# Mutations in a minibinder against an HSP90-like ATPase domain

Target sequence: MGSIASPLLDVRVPRSLSALEGLIASVRSALRPAKPHAVALKNIEFGIEEIFTNMVKYNPQGSPNVDVQMVLDTGRVRVDLIDPDSNEFNPWSRPTPEITAPLEDRRPGGLGIHLVKEMLTEVGYEYDNRKSIVTLIQVIH

Starting binder sequence: DFEEELEELIDELLLIVLELINNEGSNEELKEEFMEVFEEAIDKLSSGGKFSDDYEWFLTKVSAIKRFFMFPLEEKEKQ

The two are predicted to dock like this:
Amino acid sequence: MGSIASPLLDVRVPRSLSALEGLIASVRSALRPAKPHAVALKNIEFGIEEIFTNMVKYNPQGSPNVDVQMVLDTGRVRVDLIDPDSNEFNPWSRPTPEITAPLEDRRPGGLGIHLVKEMLTEVGYEYDNRKSIVTLIQVIH
Amino acid sequence: DFEEELEELIDELLLIVLELINNEGSNEELKEEFMEVFEEAIDKLSSGGKFSDDYEWFLTKVSAIKRFFMFPLEEKEKQ
Repeated sequence: MGSIASPLLDVRVPRSLSALEGLIASVRSALRPAKPHAVALKNIEFGIEEIFTNMVKYNPQGSPNVDVQMVLDTGRVRVDLIDPDSNEFNPWSRPTPEITAPLEDRRPGGLGIHLVKEMLTEVGYEYDNRKSIVTLIQVIH
Repeated sequence: DFEEELEELIDELLLIVLELINNEGSNEELKEEFMEVFEEAIDKLSSGGKFSDDYEWFLTKVSAIKRFFMFPLEEKEKQ
């Protein structure tokens, strides 16, 4: 039996908020044949939105495009969001927000990344020579 | 300030999402609560945000969170 090692998605996405809707639609369409559990698909989409919007907001002078790659292997989806020219910043290294305190008693921000980290099966970060790779992994069944 | 207040509304939206994920309360109650905060965020963007350098970013974040929240409520059989 031959090997099949093709990604479900391999796109170059403009560093623009206007590209987000199309990216999410592409992810959804690429995963639909695998019939992911609805919660898993929701988690993947939210994670992509959170990471991509942060790359646009906090690295606006980066490369014109962010690369997004998605593979499916044995019921696990791996999404890599690749920022080709960035400073090193691991989004997963932030302290966990105090989610049990009333909203008015805590600082704004950080909850989106916390939710991604809590909801996804696994998250990752690699950095080499100005290139950031943010990894989202989700079991889909 | 304007941006900080909007970030607080975004965090409030995300807390309601967390309640949905943890099955805390009824979906109808969560939807009503979510839409109230969402409309407040949109009103704030409409009345004071259009001259902010971050207007599009906040609108994108609020819209993305709404899409995420509504996805489970729209996941009905026989779509």

The target is a histidine kinase/HSP90-like ATPase domain-containing protein from the Bacteroidota/Chlorobiota group. Its largely helical site combines a hydrophobic patch (Phe46, Leu111, Leu115, Met119) with polar residues including Lys42, Glu49, Glu50 and Lys57. The 79-residue binder engages it through helices 1 and 3. All structures and binding outcomes here are computed, not measured.

Each design modifies the best design so far. Target residues are labelled as such, and all others belong to the binder.

## Leu15 to Phe, Lys61 to Ala, Phe71 to Tyr

Placed in the starting binder, these mutations seem highly unfavorable to predicted binding. Originally, Leu15 meets target Leu111, Lys61 pairs with target Glu50, and Phe71 rests against target Ala38 and Lys42. The mutant cannot be placed reliably. Losing the salt bridge may contribute, as may either larger side chain.

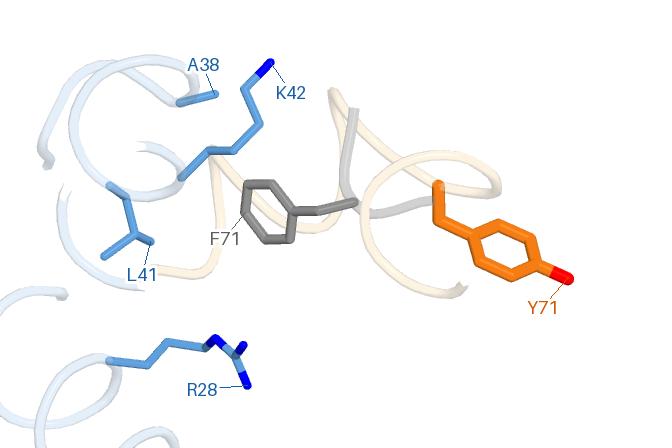
Phe71 to Tyr, overlaid on the earlier pose near target Ala38 and Lys42, with the old side chain gray, the new orange and target residues blue. These views use one predicted model apiece and draw its polar contacts as dashes; the text follows the consensus of the predictions, so the two can differ.

## Leu14 to Ala, Arg67 to Phe, Phe68 to Glu

According to the model, this combination likely diminishes binding greatly, leaving no dependable pose. It shortens Leu14 at the hydrophobic patch, removes the charge pairing Arg67 with target Glu49, and puts a carboxylate where Phe68 meets target Phe46 and Met119. Each could be costly.

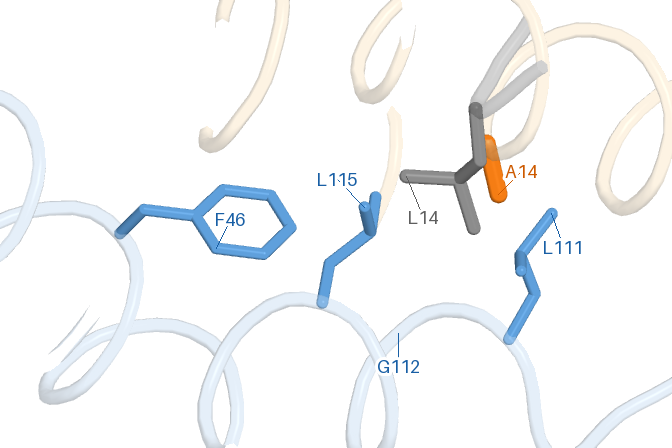
Leu14 to Ala, overlaid on the earlier pose near target Phe46, Leu111 and Leu115.

## Leu18 to Arg, Ala64 to Leu, Arg67 to Lys

This mutant is expected to bind less avidly than the starting design, and its placement is uncertain. Arginine brings charge to where Leu18 contacts target Leu115. The other mutations may disturb the fit around target Glu49, which Ala64 grazes and Arg67 pairs with.

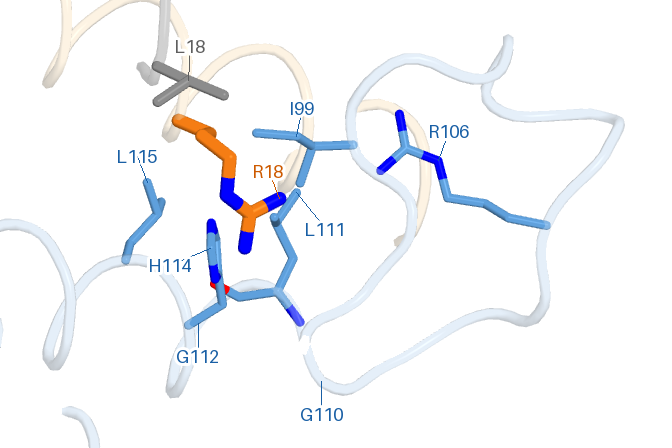
Leu18 to Arg, overlaid on the earlier pose near target His114 and Leu115.

## Phe68 to Tyr

With this mutation applied, predicted binding is enhanced. The helix 3 ring keeps target Lys42 and Phe46, leaves target Met119, and hydrogen-bonds to target Glu45 and Glu49. A hydroxyl plausibly suits this border between nonpolar and charged surface. Phe69 gains target Phe46 and Met119, while Phe71 loses its packing. Tyr68 is carried forward.

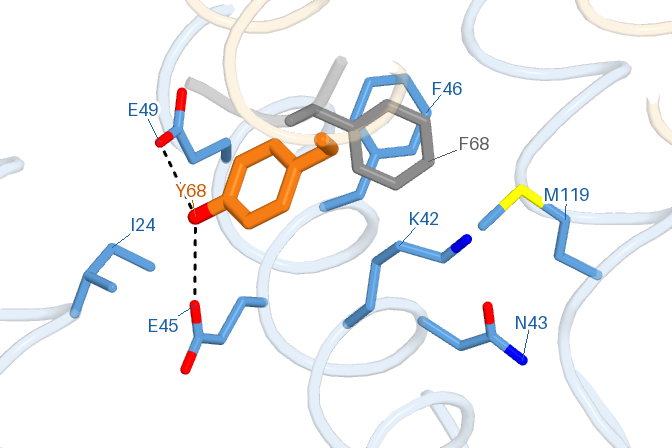
Phe68 to Tyr among target Lys42, Glu45, Phe46 and Glu49.

## Glu8 to Arg, Leu14 to Lys, Phe69 to Lys

Introducing these mutations sharply lowers predicted affinity, and no reliable pose emerges. Glu8 only brushes target Leu103, but Leu14 and Phe69 both lie against the hydrophobic patch. Burying lysines there would probably strip water from their charges without compensation.

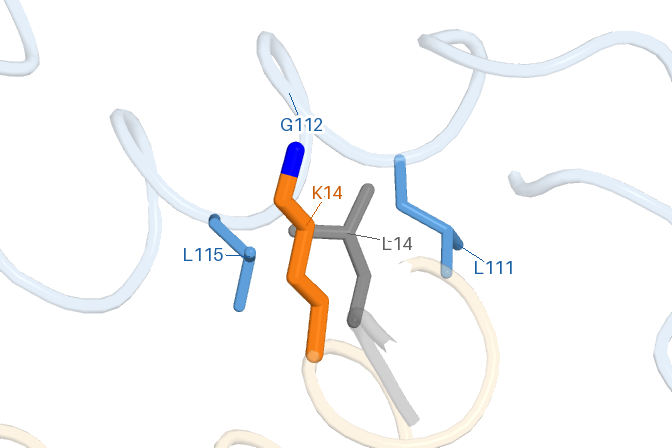
Leu14 to Lys beside target Leu111, Gly112 and Leu115.

## Glu8 to Asp, Asp54 to Gly, Glu56 to Trp

The prediction for this set is that binding is far down. Glycine removes the Asp54 salt bridge to target Lys57 and may loosen helix 3, while tryptophan adds bulk where Glu56 meets target Leu17. Without a trustworthy pose, the cause remains unresolved.

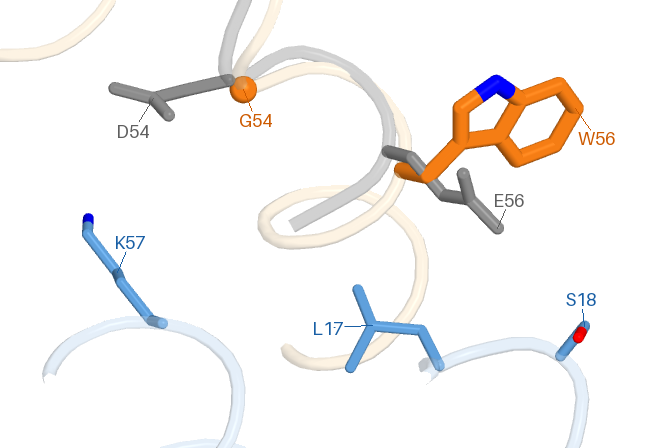
Glu56 to Trp and Asp54 to Gly near target Leu17, Ser18 and Lys57.

## Glu8 to Gln, Ile21 to Tyr, Tyr68 to Lys

In the best design so far, these mutations appear strongly unfavorable to modelled binding. Glu8 and Ile21 make only glancing contacts beforehand, so losing the ring and hydroxyl of Tyr68 is a plausible cause. The mutant's position is too uncertain to confirm this.

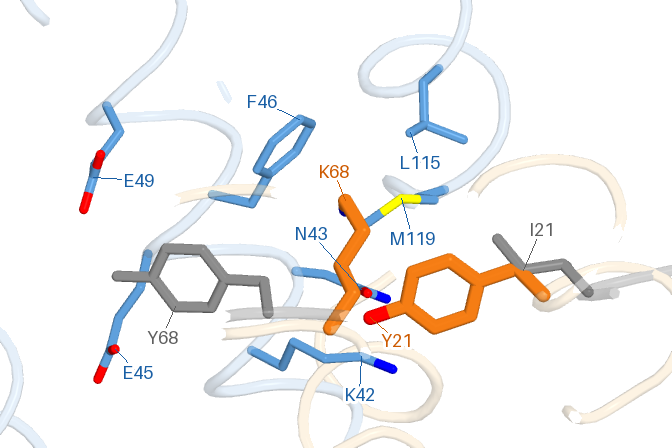
Tyr68 to Lys and Ile21 to Tyr, overlaid on the earlier pose near target Phe46, Glu49 and Met119.

## Leu14 to Ala

The model indicates that this mutation alone likely diminishes binding severely. Leu14 reaches from helix 1 to target Leu111, and the mutant has no well-defined placement. This version of the binder may depend on that nonpolar contact to seat itself.

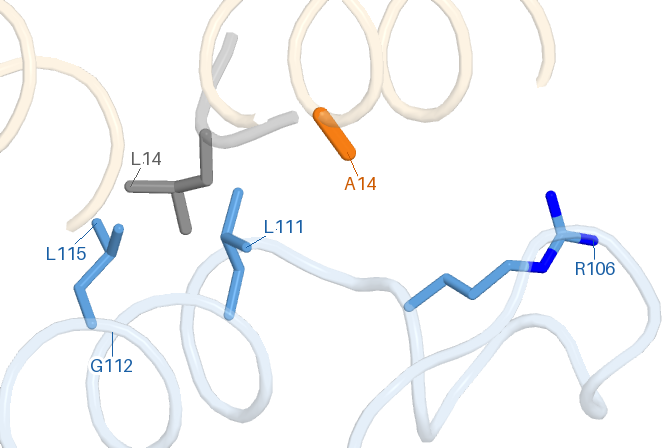
Leu14 to Ala near target Leu111, Gly112 and Leu115.

## Trp57 to Phe

This mutant is predicted to bind more avidly than the best design so far. Tryptophan contacts target Leu17 and Lys57 and hydrogen-bonds to the backbone of target Thr53. Phenylalanine gives up that bond and lies against target Thr53 and Lys57, suggesting that the smaller ring fits better.

Tyr68 also trades its hydrogen bonds for one to target Asn43 and gains target Leu115, while Phe71 regains target Ala38. Phe57 is kept.

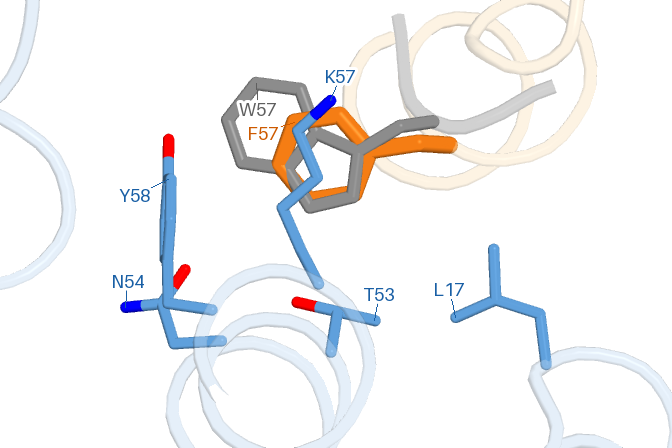
Trp57 to Phe beside target Leu17, Thr53 and Lys57.

## Leu14 to Gly, Arg67 to Gln, Phe71 to Ile

With these mutations, computed binding is greatly reduced. The pose shifts: Gly14 only skims target Leu111 and Leu115, Gln67 lacks the salt bridge to target Glu49, and Ile71 loses the ring's contacts with target Ala38, Val39 and Lys42. New Lys61 contacts apparently cannot compensate.

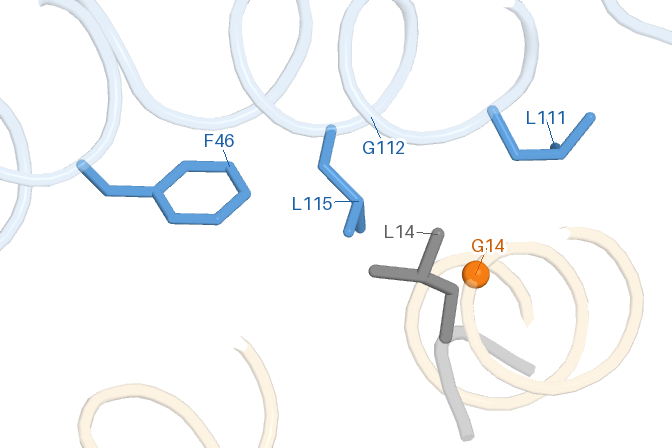
Leu14 to Gly near target Phe46, Leu111 and Leu115.

## Asn22 to Lys

Introducing this lysine keeps predicted affinity about the same. Neither side chain contacts the target consistently, which probably explains the tolerance, although Tyr68 switches back to target Glu45 and Glu49. Asn22 stays.

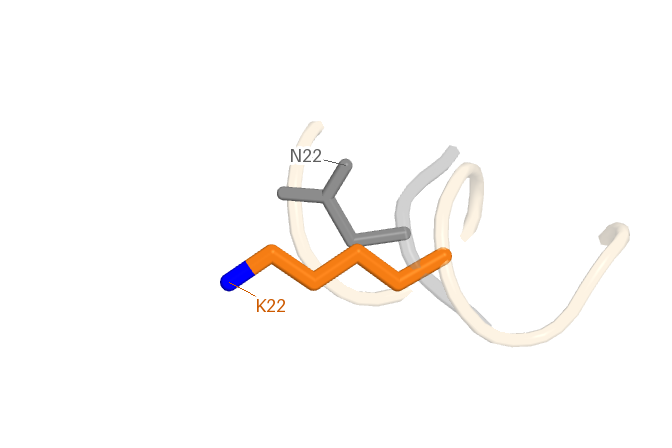
Asn22 to Lys, with no target residue close enough to draw.

## Leu14 to Ala in the Phe57 background

Here the model's call is that binding is down. Alanine retains target Leu111 but loses target Gly112. Tyr68 and Phe71 also lose packing, which seemingly outweighs gains at Leu18 and Lys61. Leu14 stays.

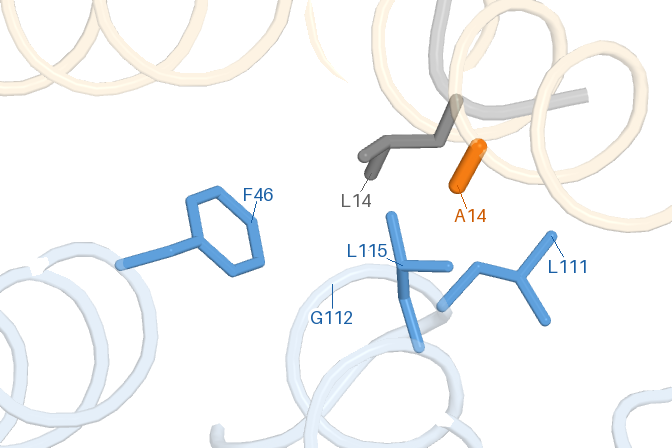
Leu14 to Ala beside target Phe46, Leu111 and Gly112.

## Glu8 to Arg, Leu14 to Ala, Ile21 to Val

Together, these mutations seem inconsequential for predicted binding. Arg8 grazes target Pro108 instead of target Leu103, Ala14 keeps only target Leu111, and Val21 preserves contact with target Met119. The contacts do not explain why alanine is tolerated here. The set is not adopted.

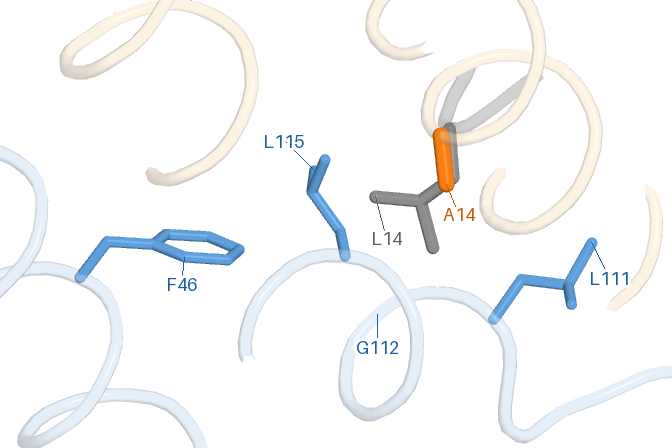
Leu14 to Ala with target Leu111, Gly112 and Leu115.

## Val17 to Tyr

Judging by the model, this mutation likely diminishes binding. Valine sits against target Leu115, whereas tyrosine makes only marginal contact. Ile21 loses target Met119 and Tyr68 loses target Leu115, suggesting that the large ring disturbs neighboring packing.

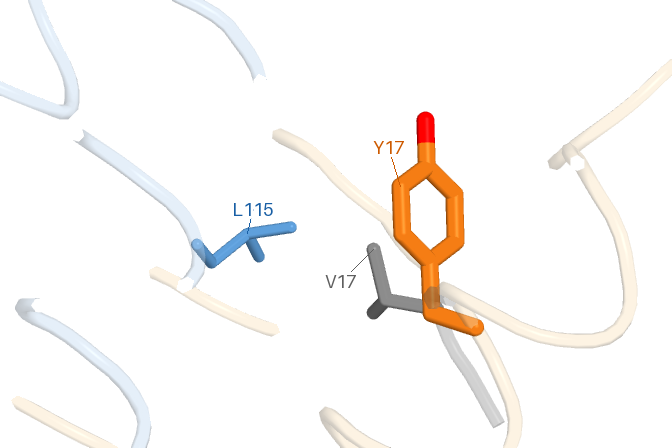
Val17 to Tyr beside target Leu115.

## Asp1 to Gly, Leu9 to Ala, Val17 to Thr

This mutant is expected to bind more avidly than the best design so far. Positions 1 and 9 have no persistent target contact before or after. Threonine, though similar in size to valine, touches target Leu115 more lightly. The contacts leave the gain unexplained, and all three mutations carry forward.

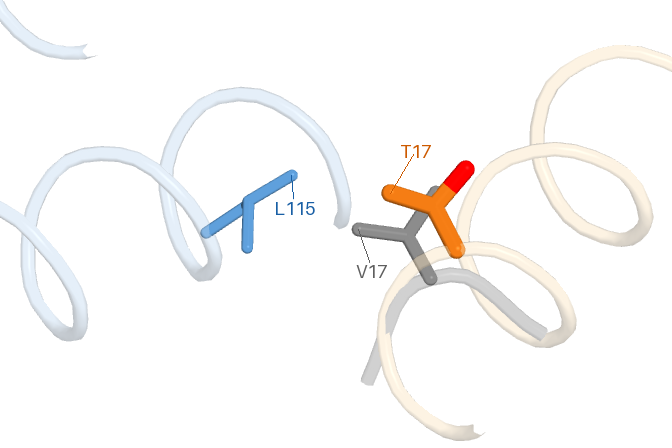
Val17 to Thr beside target Leu115.

## Leu14 to Ala, Ile42 to Met, Ala64 to Ser

With this set applied, modelled binding is enhanced. Ser64 turns a glancing contact with target Glu49 into a hydrogen bond. Ala14 keeps target Leu111 but not target Gly112, and position 42 in helix 2 still has no stable target contact.

Elsewhere, Asp11 gains a salt bridge to target Arg106 and a hydrogen bond to the backbone of target Leu111, while Thr17 settles against target Leu115. The new polar bonds may outweigh the shorter side chain at 14, but no single mutation can be credited. All three are kept.

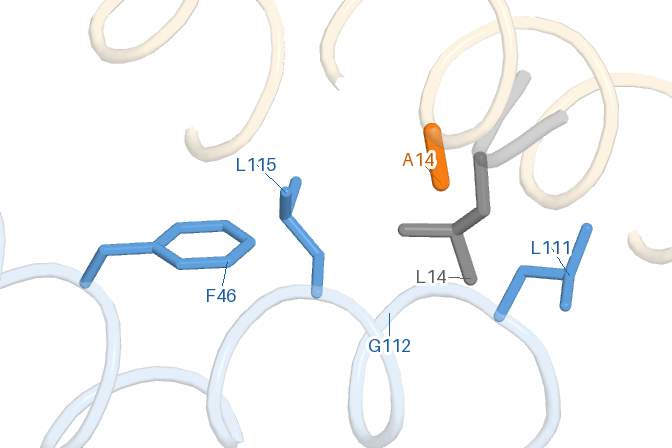
Leu14 to Ala near target Phe46, Leu111 and Leu115.

## Gly25 to Lys

Introducing lysine at this loop position leaves predicted affinity essentially unchanged, probably because neither residue engages the target steadily. Gly25 stays.

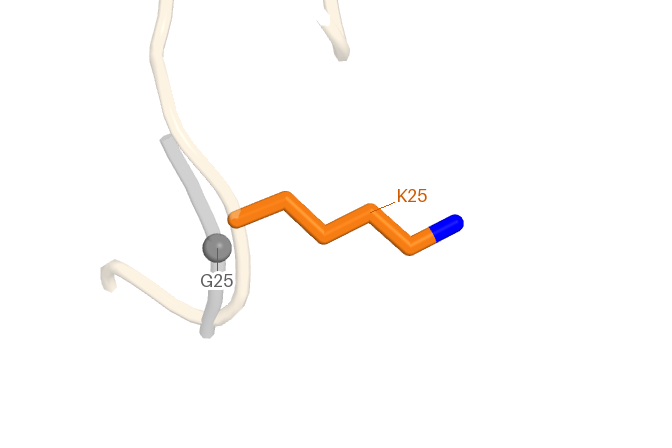
Gly25 to Lys, with no target residue near enough to draw.

## The resulting binder

The best design overall carries Asp1 to Gly, Leu9 to Ala, Leu14 to Ala, Val17 to Thr, Ile42 to Met, Trp57 to Phe, Ala64 to Ser and Phe68 to Tyr. Its predicted binding is far better than that of the starting design, and its interface is modelled with confidence.

Final sequence: GFEEELEEAIDELALITLELINNEGSNEELKEEFMEVFEEAMDKLSSGGKFSDDYEFFLTKVSSIKRYFMFPLEEKEKQ

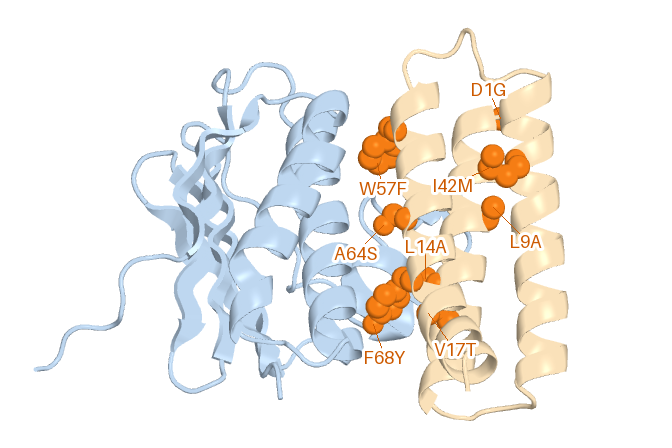
The final complex, with the target pale blue, the binder pale orange and mutated side chains as orange spheres.

## What this target wants from a binder

On helix 3, the predictions favor phenylalanine over tryptophan at 57, against target Thr53 and Lys57. At 68 they favor tyrosine, whose ring covers target Phe46 while its hydroxyl finds a polar partner. Single mutations support both choices.

The favored design also pairs Asp54 with target Lys57, Lys61 with target Glu50, and Ser64 and Arg67 with target Glu49, while Phe71 covers target Ala38, Val39 and Lys42. These positions change only in combinations, so their individual value is less certain.

On helix 1, the predictions favor uncharged, modestly sized side chains at 14, 17, 18 and 21 along target Leu111, Leu115 and Met119, with Asp11 reaching target Arg106. Position 14 depends on context: alanine alone lowers predicted binding, yet it appears in the best design.

The predictions disfavor tyrosine at 17, along with combinations that put charge on the hydrophobic patch or remove the salt bridges of helix 3.